# Mutational analysis of a nanobody designed against acylphosphatase

The target is acylphosphatase from *Thermogymnomonas acidicola*.

Target sequence: MGMKSYRVRFFGRVQGVNFRRSTADMARRLGVRGWVMNMPDGSVEALLQGPEERVRELVDYCRTSIRLASVTRVQLEEVEAEEFMDFTVRL

Starting nanobody binder, numbered sequentially along the chain: EVQLQASGGGLVQPGGSLRLSCAASGIILSDASFSWYRQAPGKQREVVATIRTRGKELYQDSVEGRFTISRDMAKNTVYLQMNSLKPEDTAVYFCNALDLGYRPQEYWGQGTQVTVSS

Predicted complex (target, then binder):
Amino acid sequence: MGMKSYRVRFFGRVQGVNFRRSTADMARRLGVRGWVMNMPDGSVEALLQGPEERVRELVDYCRTSIRLASVTRVQLEEVEAEEFMDFTVRL
Amino acid sequence: EVQLQASGGGLVQPGGSLRLSCAASGIILSDASFSWYRQAPGKQREVVATIRTRGKELYQDSVEGRFTISRDMAKNTVYLQMNSLKPEDTAVYFCNALDLGYRPQEYWGQGTQVTVSS
């Protein structure tokens, strides 16, 4: 399993609902590196770096399990990115 | 080309059951997470259940214990067994696949209508 980097955009009711903190907490539990931030259009963007299975687990968690949030769709692409050593919430 | 064909919707009485099917082609079940979403009139689409590539199931709180997501690897089909149906379960249900493999992408099927009414 190689490390991969994905840029993921979550749409729906995803700001002001503890989404970034919940994503970061789960990312750290899964060993996924990168960052998550609010976007001006109301979406949340994340860079998720890790084995494909761990990244999938995180994306599924974000879509299904953040109680106050409602993700209506996502956009994804694999990207080239520098290696990250942790997972951070960006403001 | 990935295609997701959802079927099995219908009209049922409260307390009844339905089984939805999502036949996938162009993608195999072990390569993606599969989810059922629903959209009631005037509401945003919401996820109700997900089955991950290795088989772990995730449920929205309002359906846990009543709905069961499952899959048949030989038929390349994902199911949603819906028991103890309530009027608030009335919605169009959509099958969704999240593939992070060669070309990361979210795929959507056409909806199937579920109506729970006396």

All structures and binding outcomes described here are computed predictions, and none has been measured.

1. The first variant combines S33T in the binder's CDR1 with T53K in CDR2. S33 hydrogen-bonds to target D60, and T53 rests against target R56 on the same helix. The predicted verdict is a large loss, so the starting design remains the incumbent, the best design so far. No reliable binding arrangement emerges, and the loss cannot be assigned to either mutation.

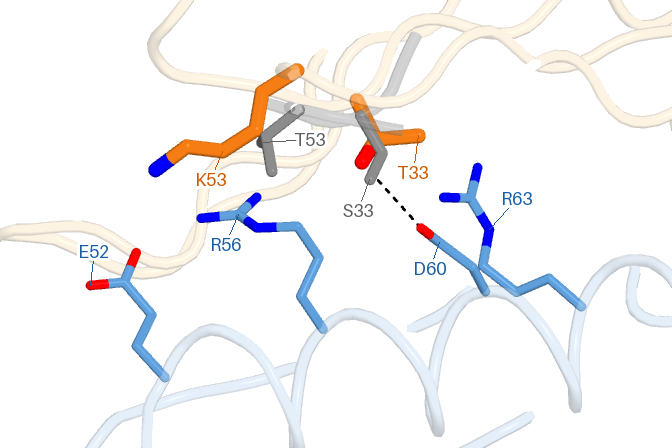
S33T and T53K near target E52, R56, D60 and R63, with old side chains in gray, new ones in orange and target residues in blue. Here and below, any dashes link polar atoms that lie close in one sampled model; the discussion ignores those that don't recur across predictions.

2. T53V is paired with P104A in CDR3, where the proline lies against target strand residues Y6 and L76. With both present, the binder's hold is expected to loosen, and the pair is dropped. V53 still meets target R56, while A104 keeps the proline's partners and adds target E77. The contacts do not explain the decline, though losing a hydroxyl or the proline's rigidity could matter.

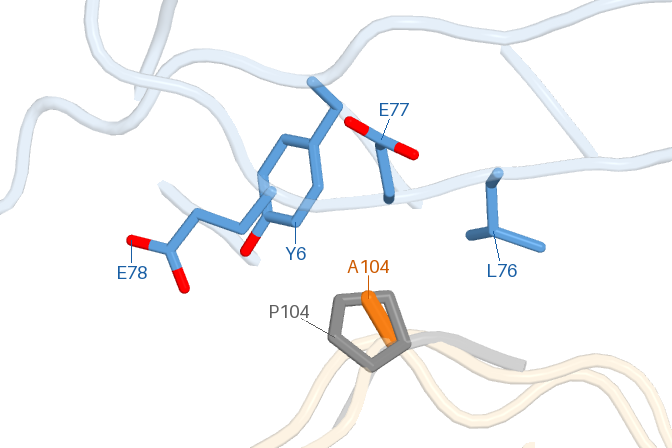
P104A beside target Y6, L76, E77 and E78.

3. L98Y and L100I alter two CDR3 leucines. L98 contacts target V59, R63 and L76; L100 contacts target V55, R56 and L76, and its backbone hydrogen-bonds to target Y6. The variant is predicted to be severely detrimental and is discarded. Its placement on the target is uncertain. A bulky phenol or a β-branched side chain may fit poorly between helix and strand.

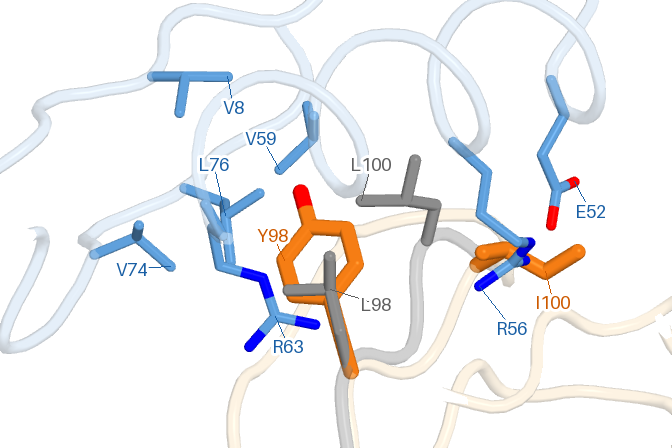
L98Y and L100I, laid onto the earlier design's pose, near target R56, V59, R63 and L76.

4. L100K and P104V replace the two CDR3 residues that contact both target Y6 and L76. Modelled with the target, this variant seems a much weaker binder and is not kept. It settles into no dependable pose. Placing a charge on a largely nonpolar patch beside target R56 is plausibly costly, although the valine may also contribute.

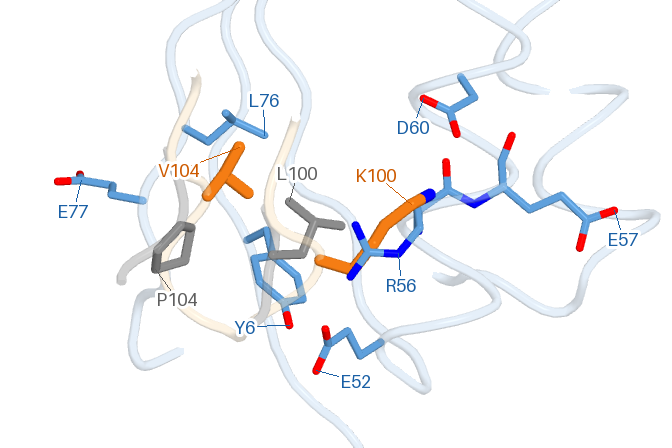
L100K and P104V, superimposed on the earlier design's pose, near target Y6, E52, R56 and L76.

5. The same leucine and proline, again starting from their contacts around target Y6 and L76, undergo L100F and P104L. Afterwards the binder is predicted to hold more tightly, and this variant becomes the incumbent. F100 lies against target R56, V59, D60 and L76, while L104 extends the proline's contacts to target E77 and E78. Larger hydrophobic side chains probably cover this surface better, outweighing the loss of several contacts, including hydrogen bonds to target Y6 and R63. Their separate contributions are unknown.

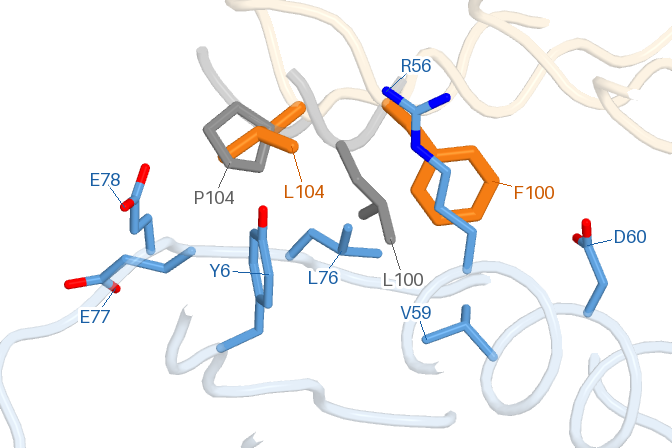
L100F and P104L with target Y6, R56, V59, D60, L76, E77 and E78.

6. L98Y is combined with L104F. In the incumbent, L98 leans on target R63, and L104 spans target Y6 and L76 to E78. The mutations render the binder far less potent in the prediction and are rejected. No trustworthy complex forms. Both variants containing Y98 behave this way, suggesting limited room at that position, although neither isolates it.

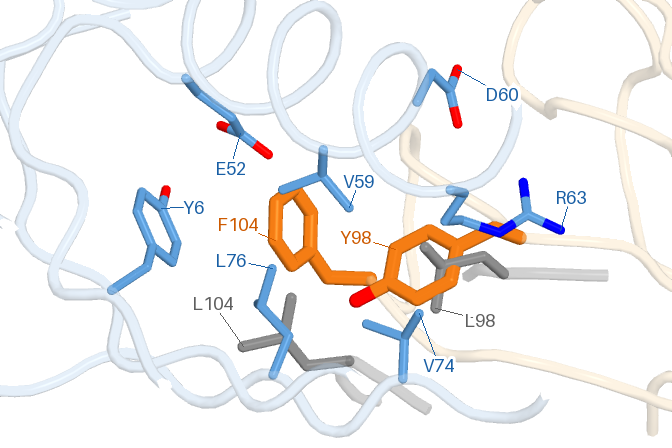
L98Y and L104F among target Y6, V59, R63, V74 and L76.

7. N96I replaces a CDR3 asparagine that hydrogen-bonds to target R63. The computed verdict is a large loss, and the asparagine stays. Isoleucine only grazes the arginine, and the salt bridge from binder E106 to R63 also disappears. New hydrogen bonds from binder S35 to target R63 and binder Y37 to the target V71 backbone do not compensate. This single mutation suggests that N96 helps organize a polar network around the arginine.

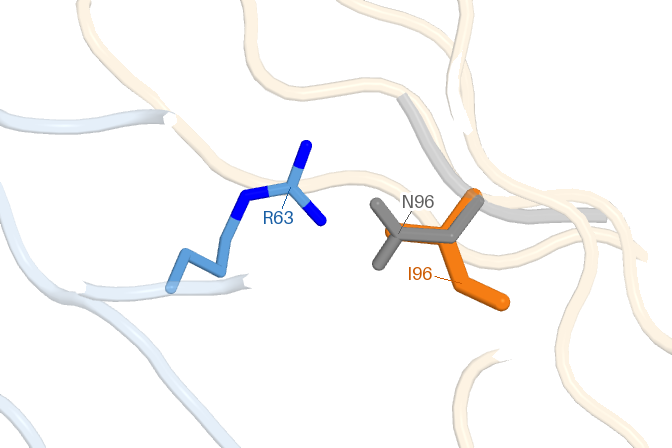
N96I next to target R63.

8. F100Y accompanies L104F. F100 contacts target R56, V59, D60 and L76, and L104 covers the strand surface around target Y6 and E77. With these mutations, the modelled hold loosens, leaving the incumbent in place. Y100 adds a hydrogen bond to target D60, but F104 loses target E77, and the bridge from binder E106 to target R63 breaks. The larger side chains may shift the loop at a cost that one added hydrogen bond cannot repay.

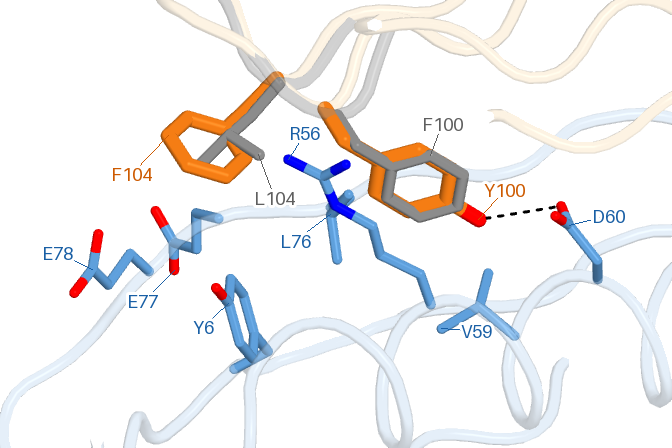
F100Y and L104F with target Y6, R56, D60, L76 and E77.

9. T50Q lengthens a CDR2 residue that makes only marginal contact with target T64. The mutation is predicted to be beneficial and joins the incumbent. Q50 packs against both target D60 and T64. Its extra reach probably fills a gap over the helix, while its amide suits the polar surroundings.

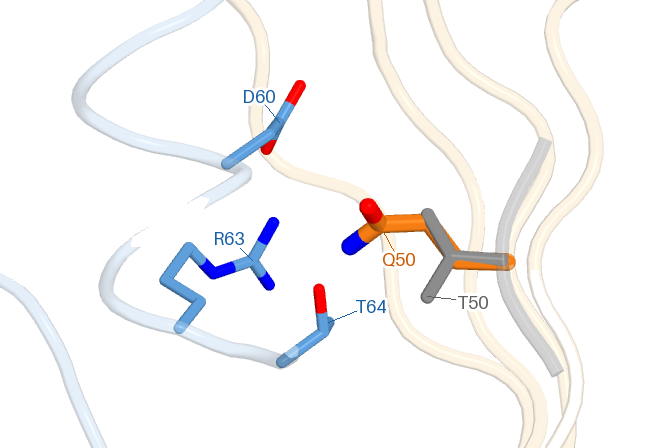
T50Q facing target D60, R63 and T64.

10. R52K and L58I both lie in CDR2. R52 rests on target D60 and hydrogen-bonds to its backbone, whereas L58 has no persistent partner. In the modelled complex the variant appears to bind more weakly, and it is set aside. K52 still touches target D60 but loses the hydrogen bond, and I58 makes no lasting contact. Positive charge alone may be an inadequate substitute for arginine's broad guanidinium group.

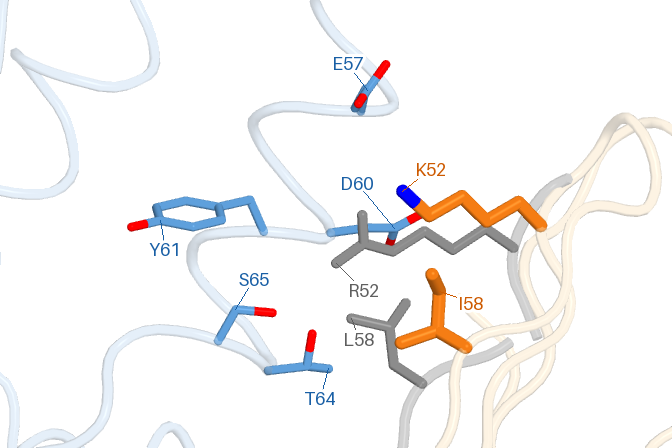
R52K and L58I near target E57, D60, Y61, T64 and S65.

11. L58I is next paired with E57T, changing two CDR2 residues that lack consistent target contact. The binder is then expected to hold more tightly than the incumbent, and both mutations are carried forward. T57 stays clear of the target, and I58 brushes target T64 and S65. Binder D61 gains a salt bridge to target R67, while binder R54 loses contact with target E53. The benefit may be indirect, through loop shape or removal of negative charge near an acidic helix.

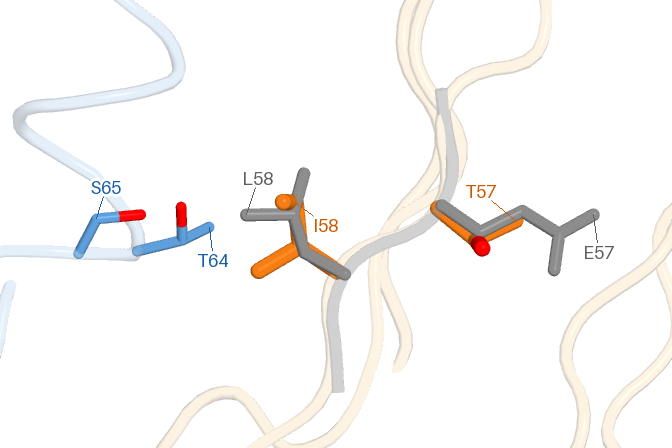
E57T and L58I with target T64 and S65.

12. S33T is combined with Q105G in CDR3. S33 now hydrogen-bonds to target D60 and R63, while Q105 has no regular partner. The pair makes the binder more potent in the prediction and forms the new incumbent. T33 gives up target R63 but both hydrogen-bonds to and packs against D60, and G105 skims target L76. Binder Y37 regains target R63, binder Q44 regains target T72, and binder F100 reaches target Y6, although other contacts lapse, including binder Q50 with target D60 and binder D61 with target R67. The added methyl, a more flexible CDR3 or both may let the binder seat better.

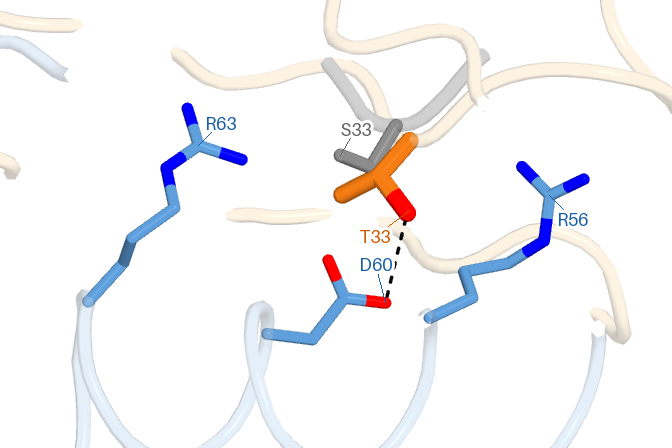
S33T beside target R56, D60 and R63.

13. R52K is paired with R103L in CDR3. R52 now hydrogen-bonds to target T64 as well as the D60 backbone, while R103 has no stable contact. The predicted verdict is a large loss, so neither is adopted. K52 scarcely reaches target D60, and L103 remains unengaged. The missing hydrogen bonds again point to R52, though an indirect effect of R103L is possible.

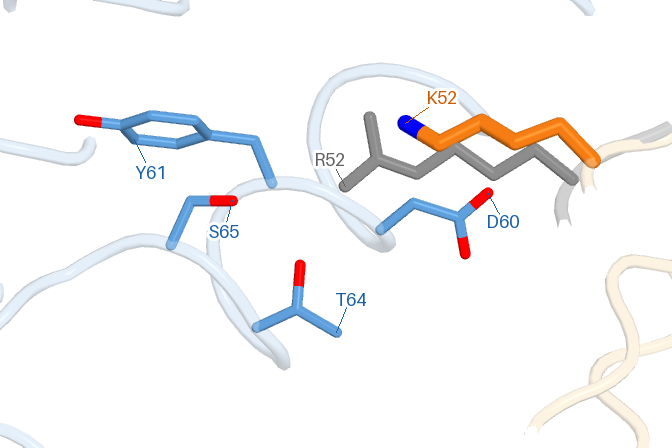
R52K near target D60, Y61, T64 and S65.

14. T53K and R54S alter CDR2 neighbours: T53 contacts target R56, and R54 forms a salt bridge with target E53. With both present, the predicted hold is about the same, and the incumbent stands. S54 makes no steady contact, but K53 takes over the bridge while packing close to the like-charged target R56. One salt bridge apparently substitutes for another.

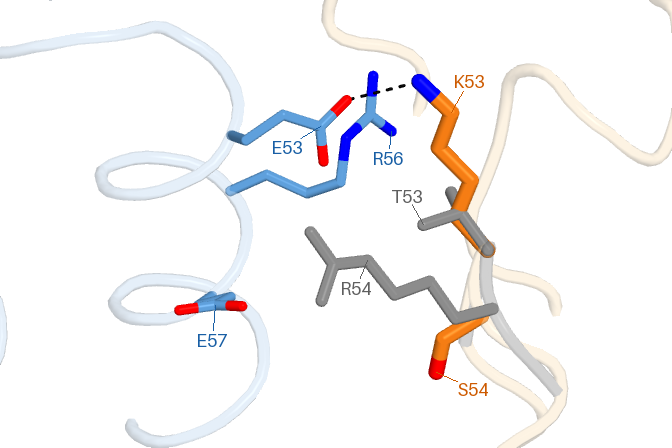
T53K and R54S with target E53, R56 and E57.

15. T53K, again replacing the threonine against target R56, is combined with L29V at a CDR1 position without lasting target contact. The variant is computed to be inconsequential and is not retained. V29 stays unengaged, and K53 bridges to target E53 near R56, while binder R54 loses its bridge. The two basic residues seem to compete for one partner. T33 and K53 coexist here, so their poor result in the first variant presumably depends on the surrounding sequence.

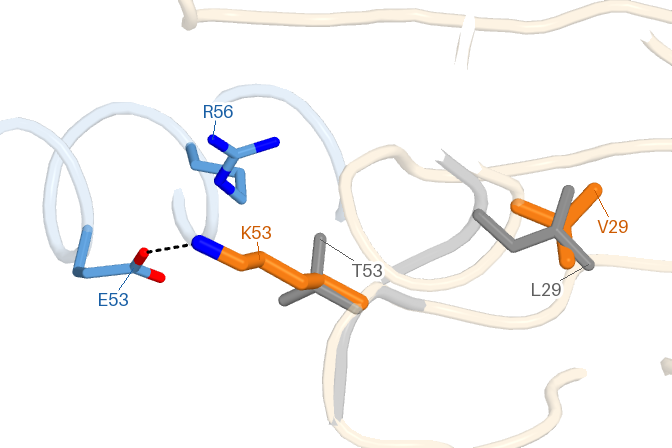
L29V and T53K with target E53 and R56.

16. R52Y is combined with G101H. R52 hydrogen-bonds to target D60 and T64, and G101 in CDR3 lightly touches target E52 and R56. The modelled variant seems a far weaker binder and is discarded. Y52 and H101 make only glancing contact with target D60 and E52, respectively, and binder W108 leaves target R73. Losing the arginine's hydrogen bonds is again a likely cause, though histidine may also strain a loop suited to glycine.

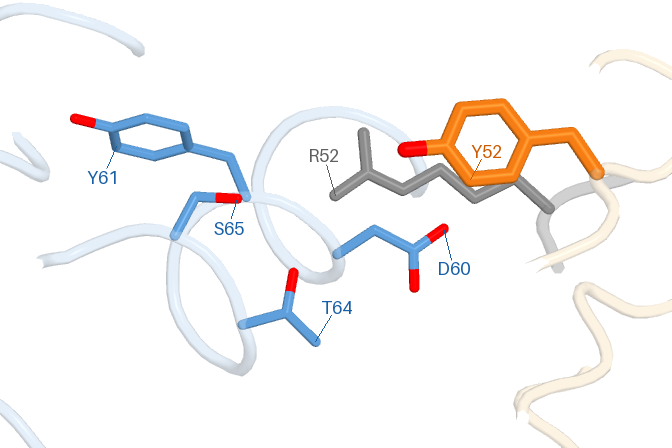
R52Y beside target D60, Y61, T64 and S65.

17. I58F and G105L enlarge residues that only graze target T64 and L76, respectively. After these mutations the binder is predicted to hold more loosely, and the incumbent is unchanged. F58 packs against target T64, but L105 gains little. Binder L98 picks up target V74, while binder W108 loses target R73. Added bulk may displace the CDR3 base, although the contacts do not settle the cause.

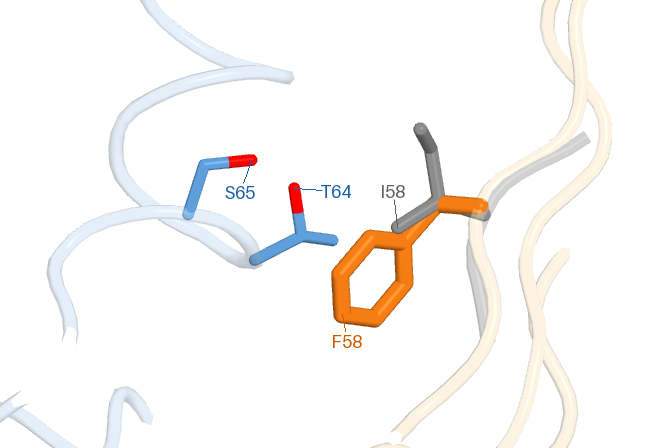
I58F near target T64 and S65.

The best design overall is variant 12, which carries S33T, T50Q, E57T, L58I, L100F, P104L and Q105G. It has a confidently modelled interface and is predicted to bind far better than the starting design.

Final sequence: EVQLQASGGGLVQPGGSLRLSCAASGIILSDATFSWYRQAPGKQREVVAQIRTRGKTIYQDSVEGRFTISRDMAKNTVYLQMNSLKPEDTAVYFCNALDFGYRLGEYWGQGTQVTVSS

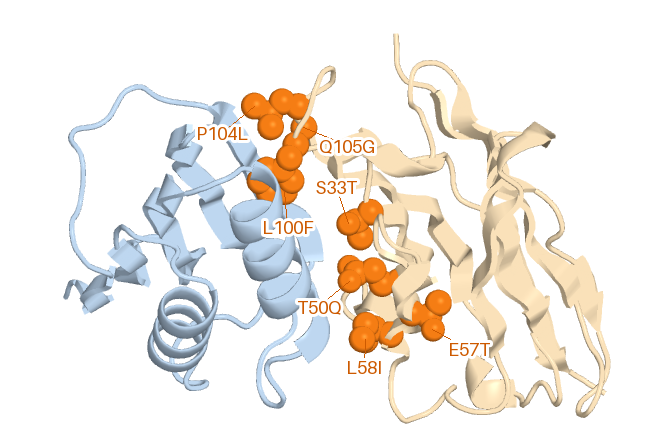
The final complex, with the target in pale blue, the binder in pale orange and side chains that differ from the start as orange spheres.

The predictions favor hydrophobic coverage where the target's helix meets its strands. Binder F100 covers target Y6, V55, R56, V59 and L76, with leucines at 98 and 104 extending the contact toward target R63 and E78. Around target R63 they favor polar partners: N96, Y37 and the acidic E106. Along the helix, the preferred binder has threonine at 33 against target D60, glutamine at 50 against target T64, and arginine at 52 hydrogen-bonding to both. One basic residue at 53 or 54 appears sufficient for target E53. Binder T57, I58 and G105 belong to improved variants, but their individual roles remain unresolved.

The clearest change to avoid is replacing N96 with a hydrophobe such as isoleucine. On the evidence of paired mutations, the predictions also disfavor replacing R52, placing tyrosine at 98 or phenylalanine at 104, and putting lysine, isoleucine or tyrosine at 100.